Researcher: The target is small, acid-soluble spore protein I from Bacillus anthracis: MSFNLRGAVLANVSGNTQDQLQETIVDAIQSGEEKMLPGLGVLFEVIWKNADENEKHEMLETLEQGLKK

The starting nanobody, numbered sequentially, is: EVQLVESGGGVVQPGGSLRLSCAASGFTFSSYVMYWYRQAAGIERELIAYINRNGATHYVDSVKGRFTISRDNSENTMYLQMNSLRAEDTGLYYCARTDHLLSPPSGYDGDMDHWGQGTLVTVSS

Computed backbone of the complex, before any changes:
């Protein structure tokens, strides 16, 4: 099996509910482990690709504000 | 404490079938992706299949179509149904779990956090 991080992450969370996704995301963030960062990136990619322009704008506002602190 | 116990291994003829079980305890089984690995003598463990917490399955090419992974979250047990067995399927079969769903394994045994003891499958005439 060739390693495919994007595909493996998506397979692991396929069919997850919002509650399951929240638990997984929060656990990854709270662990502080750098090995979780590419997986979080894969999830952000899914969010971005499926967001409409208003949703993207709101995400960017939150991100910009967080980076200024 | 996390415990994984494999069973169901044995000796079968080529073309035969076996069903392996992995009994889990010490954690919330339904919250984790579960993995099957195998190890032939003298080589590293190799990933063969995994099943996510909602039942979606994935297989390496060498077993696809012959092996079926499943889970029963009410019994805290994962299964591997092995059909059309070949001599090259001989080896120790392990179940495994990682601690984090967003850091999936690279296919080598160094990526898993918890392993079972293994159950031996021998395919010989």
């Amino acid at each position: 099996m060739s390693f495919n991080l994007r595909g493996a992450v998506l397979a692991n969370v396929s069919g997850n509910t919002q509650d399951q996704l929240q638990e997984t995301i929060v656990d990854a963030i709270q662990s502080g482990e750098e090995k979780m960062l590419p997986g979080l990136g894969v999830l952000f990619e899914v969010i971005w690709k499926n967001a409409d322009e208003n949703e993207k704008h709101e995400m960017l506002e939150t991100l910009e504000q967080g980076l200024k602190k | 404490e996390v415990q994984l116990v494999e069973s169901g291994g044995g000796v079968v003829q080529p073309g035969g079938s076996l069903r392996l079980s992995c009994a889990a305890s010490g954690f919330t089984f339904s919250s984790y992706v579960m993995y099957w690995y195998r190890q032939a003598a003298g080589i590293e463990r190799e990933l063969i299949a995994y099943i996510n917490r909602n039942g979606a399955t994935h297989y390496v090419d060498s077993v696809k179509g012959r092996f079926t992974i499943s889970r029963d979250n009410s019994e805290n047990t994962m299964y591997l149904q092995m059909n059309s067995l070949r001599a090259e399927d001989t080896g120790l079969y392990y179940c495994a779990r990682t601690d984090h769903l967003l850091s999936p394994p690279s296919g080598y045994d160094g990526d898993m956090d918890h392993w079972g003891q293994g159950t031996l499958v021998t395919v010989s005439s």

Modeller: Every structure and binding outcome here is a computed prediction, with no experiment behind it.

Researcher: Round one is H58N+H100R, in the binder's CDR2 and CDR3. How would binding shift?

Modeller: The starting design has no reliable placement on the target, so neither histidine has known partners. Predicted binding weakens. The variant cannot be placed either, leaving no contacts to explain why.

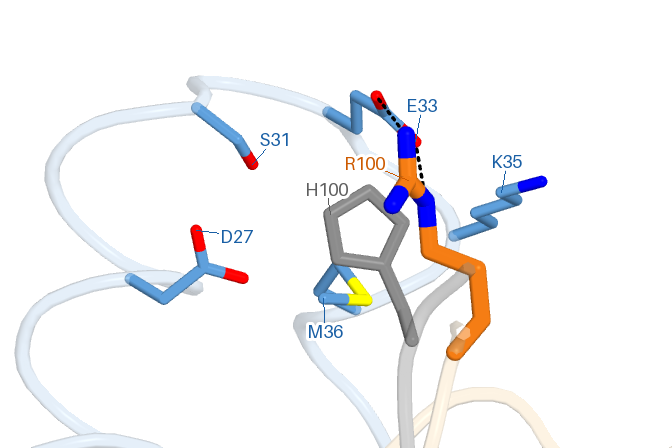
H100R is shown near target Asp27, Glu33 and Met36, with the old side chain gray, the new one orange and target residues blue. Each close-up shows one of several predicted models, with close polar atoms joined by dashes; the text counts only contacts that most of the models share.

Researcher: What is the net effect of H100R alone on the starting design?

Modeller: A slight predicted loss. Placement remains uncertain, and the start stays as the template, the best design so far.

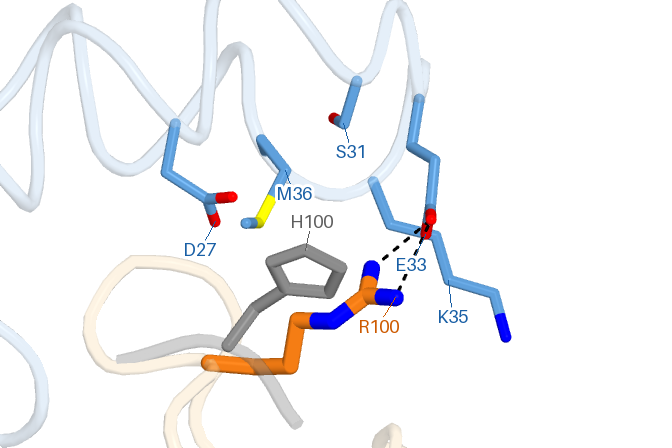
H100R is shown with target Asp27, Ser31 and Glu33.

Researcher: P104W+G107S replaces two CDR3 residues with no established contacts. Is it enhancing, neutral or detrimental?

Modeller: Strongly enhancing, by prediction, and both changes enter the template. The binder now has a defined position, with Trp104 against target Leu5, Ala8, Val9, Met36 and Gly39, while Ser107 only grazes target Met1 and Phe3. The broad indole plausibly anchors the loop on this nonpolar helical patch, though this round cannot separate the two changes.

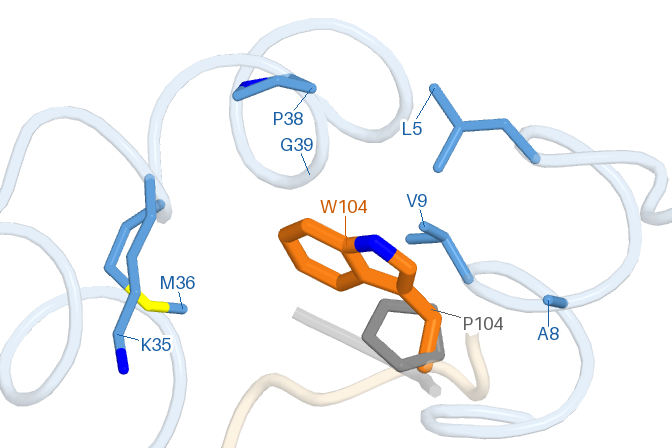
P104W is shown with target Leu5, Ala8, Val9, Met36 and Gly39.

Researcher: In CDR1, Val33 rests against target Asn12. How would binding shift with V33P?

Modeller: It is predicted to strengthen slightly, so V33P is kept. Pro33 still touches target Asn12, which gains a hydrogen bond from binder Tyr35 and contact with Tyr50, but loses its bond to the binder's Leu101 backbone. Proline may help settle the neighbouring side chains around that asparagine.

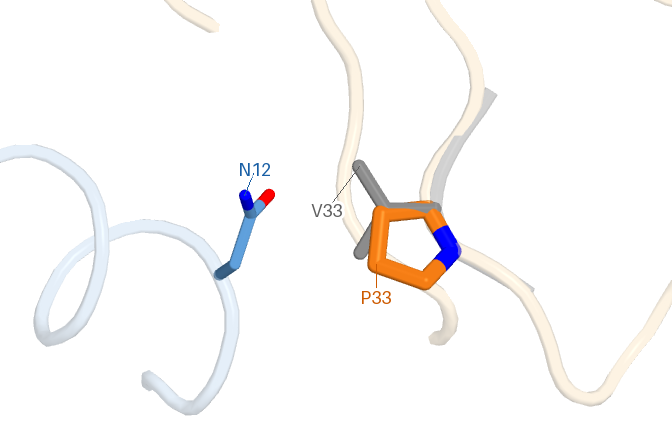
V33P is shown beside target Asn12.

Researcher: Binder His100 hydrogen-bonds to target Asp27 and Glu33 and touches Ser31 and Met36, while binder Ser106 has no consistent partner. What is the net effect of H100R+S106G?

Modeller: Essentially none is predicted, and the template stands. Arg100 forms a salt bridge with target Asp27 and keeps Ser31 and Met36, but gives up Glu33. Those effects may cancel, or glycine's flexibility may offset a small gain.

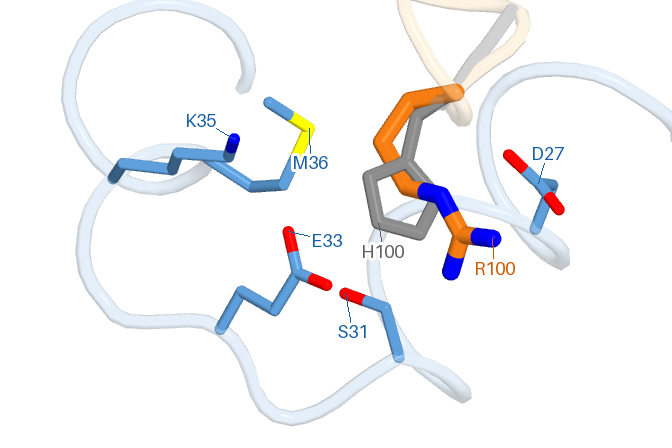
H100R is shown with target Asp27, Ser31, Glu33 and Met36.

Researcher: In CDR2, His58 lies against target Ala11. How would you classify H58N?

Modeller: Strongly detrimental to predicted affinity, so it is dropped. The binder no longer has a dependable placement. The smaller amide may fail to replace the ring's packing, but there are no new contacts to confirm that.

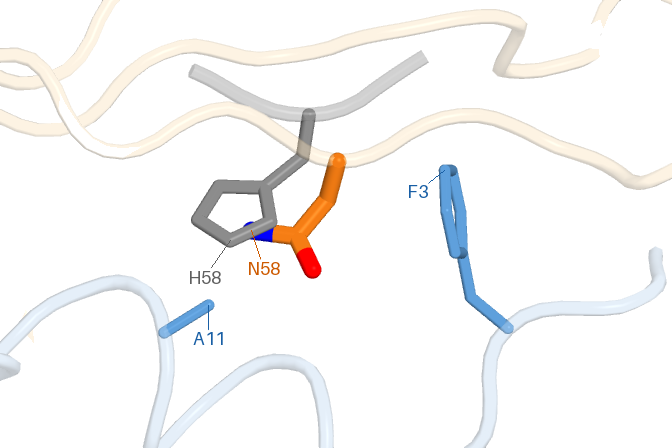
H58N is shown with target Phe3 and Ala11.

Researcher: Binder Leu101 touches target Glu23, Thr24 and Asp27, its backbone bonding to Asp27, and Trp104 covers the nonpolar patch. How would binding shift with L101P+W104P?

Modeller: It is expected to weaken greatly, and neither change is kept. Pro101 instead makes a backbone hydrogen bond to target Asn12, while Pro104 retains target Leu5, Ala8 and Val9 but misses Met36 and Gly39. Proline has no backbone NH to donate and little reach, so either change could hurt.

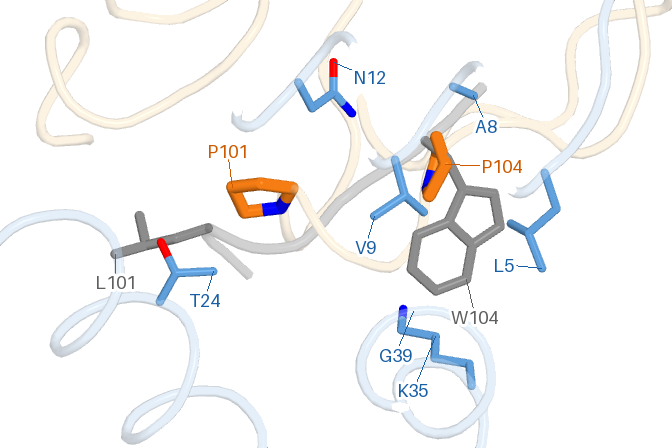
L101P+W104P is shown with target Leu5, Val9, Asn12 and Thr24.

Researcher: The template's His100 still bonds to target Asp27 and Glu33. What is the net effect of H100R alone now?

Modeller: A slight predicted gain, and it joins the template. Arg100 pairs with target Asp27 while touching Ser31 and Met36, so its dependable positive charge probably suits this acidic spot. The same change was slightly unfavorable at the start, suggesting it helps only once the loop is anchored.

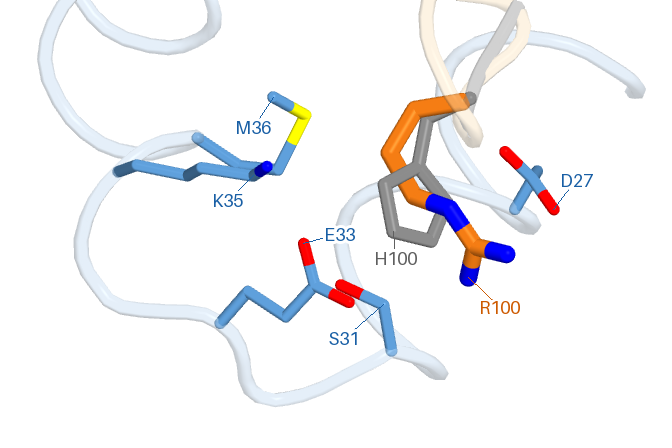
H100R is shown among target Asp27, Ser31, Glu33 and Met36.

Researcher: Binder Arg100 now holds target Asp27, and Trp104 reaches across to target Met36 and Gly39. Is R100H+W104P enhancing, neutral or detrimental?

Modeller: Strongly detrimental in the prediction, so the template stays. No reliable placement survives. Since histidine at 100 was only slightly behind arginine, losing tryptophan is the likely main cause.

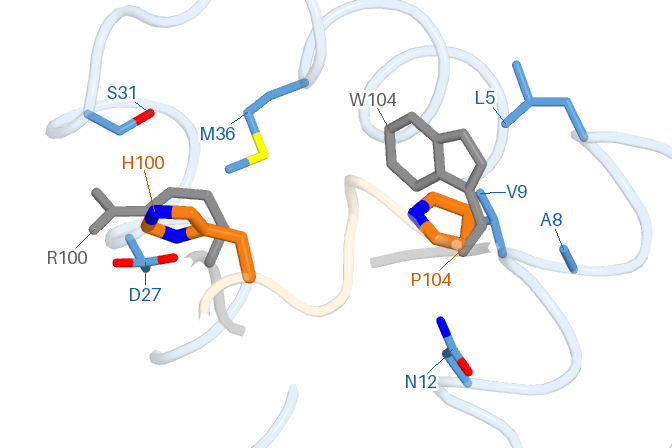
R100H+W104P is shown with target Leu5, Val9, Asp27 and Met36.

Researcher: Binder Ser103 bonds through its backbone to target Asn12, and Arg100 has its salt bridge. How would binding shift with R100H+S103I?

Modeller: Predicted binding falls sharply, and the pair is discarded. Again the binder cannot be placed with confidence. The histidine should cost little, which points to Ile103. Its branched bulk might disturb the loop beside Trp104, though no contacts are available to show it.

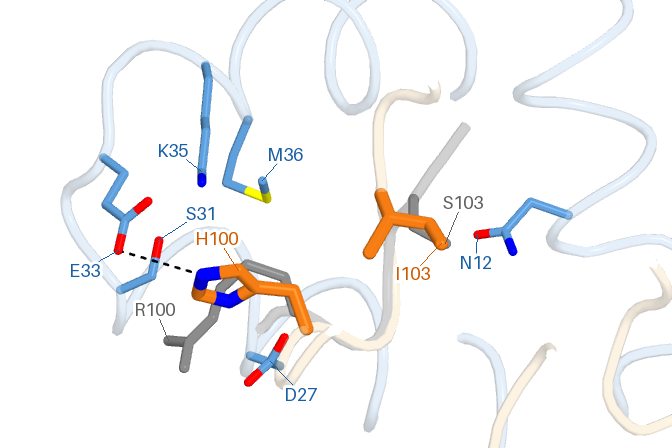
R100H+S103I is shown with target Asn12, Asp27 and Glu33.

Researcher: Asp113, late in CDR3, forms a salt bridge with target Lys35. What is the net effect of D113Q?

Modeller: A net loss in modelled binding, so Asp113 stays. Gln113 hardly meets the lysine, and binder Pro33 and Tyr35 lose their contacts with target Asn12. A neutral amide presumably cannot replace the charge attraction.

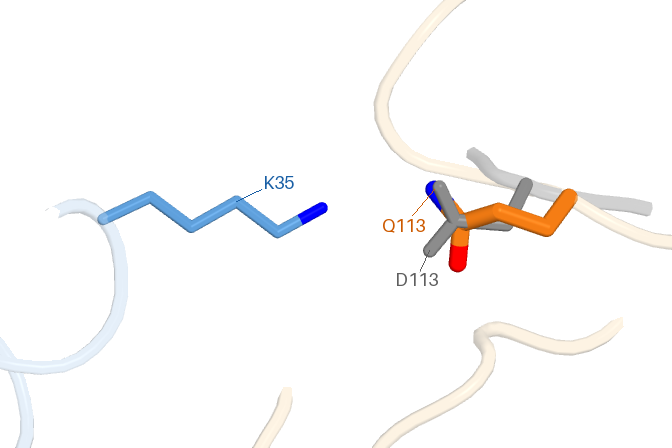
D113Q is shown beside target Lys35.

Researcher: Pro105 in CDR3 sits against target Ala8. How would you classify P105M?

Modeller: Strongly detrimental to computed affinity, and it is not kept. Met105 touches target Phe3 instead, binder Leu102 loses target Ala28, and the bonds around target Asn12 rearrange. Proline's rigidity probably maintains a loop shape that flexible methionine cannot.

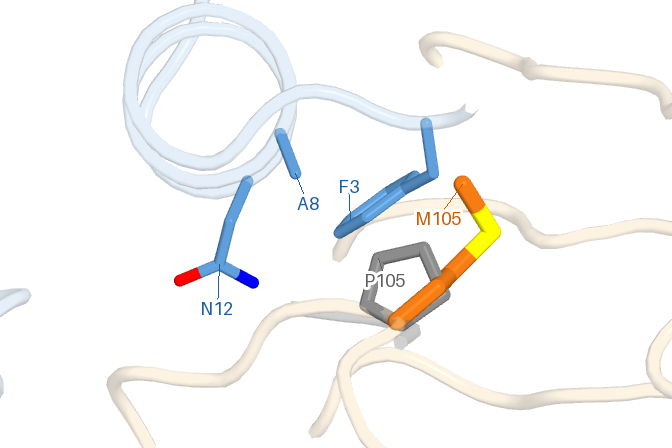
P105M is shown with target Phe3, Ala8 and Asn12.

Researcher: Binder Trp104 contacts target Leu5, Ala8, Val9, Met36 and Gly39. How would binding shift with W104Y?

Modeller: It is predicted to weaken greatly, so tryptophan remains. Tyr104 keeps the first three contacts and hydrogen-bonds to the target's Lys35 backbone, but loses Met36 and Gly39. Several binder contacts with target Asn12 also go. A smaller, more polar aromatic apparently covers too little of the patch, even with the added bond.

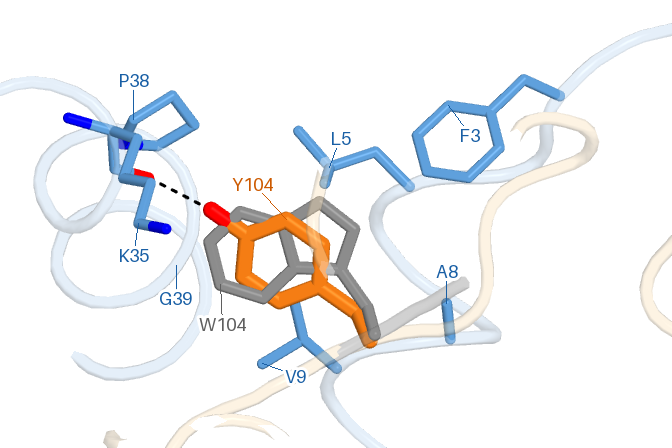
W104Y is shown with target Leu5, Ala8, Val9, Lys35 and Gly39.

Researcher: With binder Arg100 paired to target Asp27 and Trp104 on that patch, what is the net effect of R100G+W104P?

Modeller: A large predicted loss, leaving the template unchanged. Gly100 only brushes target Asp27 and Met36, and Pro104 reaches just target Leu5, Ala8 and Val9. Binder Asp99 also approaches the like-charged target Glu33. The missing salt bridge, reduced packing and repulsion may all contribute.

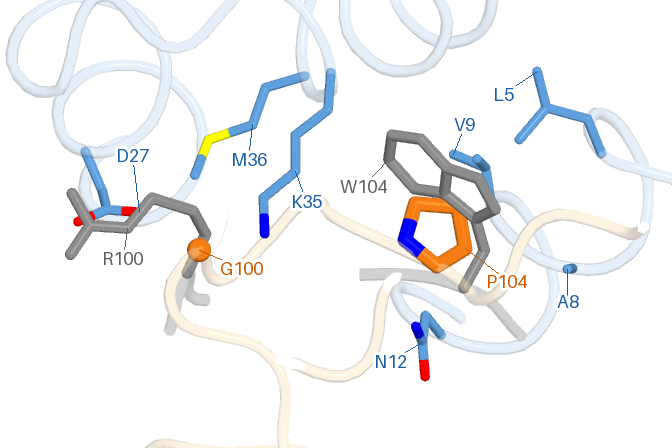
R100G+W104P is shown with target Leu5, Val9, Asp27 and Met36.

Researcher: Which design is best overall?

Modeller: The one carrying V33P+H100R+P104W+G107S, predicted to bind far better than the start and with a confidently modelled interface: EVQLVESGGGVVQPGGSLRLSCAASGFTFSSYPMYWYRQAAGIERELIAYINRNGATHYVDSVKGRFTISRDNSENTMYLQMNSLRAEDTGLYYCARTDRLLSWPSSYDGDMDHWGQGTLVTVSS

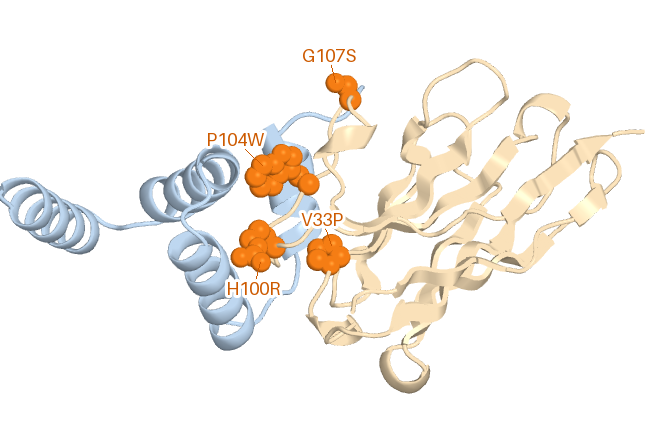
The final complex shows the target in pale blue, the binder in pale orange and the side chains that differ from the start as orange spheres.

Researcher: What does this target want from a binder?

Modeller: The predictions favor a nonpolar CDR3 core against the target's helices. That means a broad tryptophan at binder position 104, rigid proline at 105 and leucines at 101 and 102, the latter reaching target Leu40 and Leu43. They also favor complementary charges, with binder Asp113 facing target Lys35 and, by a small margin over histidine, Arg100 facing target Asp27.

Target Asn12 is a hub for binder Pro33, Tyr35, Tyr50, Asn52 and the Ser103 backbone. Binder Arg53 pairs with target Glu23, Asn54 bonds to target Gly15, Asn16 and Gln20, and framework Leu47 and Val60 cover target Phe3, although those positions were never varied. Ser107's own contribution is unresolved.

The predictions argue against smaller residues at binder position 104, methionine at 105, neutral glutamine at 113, asparagine at 58 and, probably, branched bulk at 103.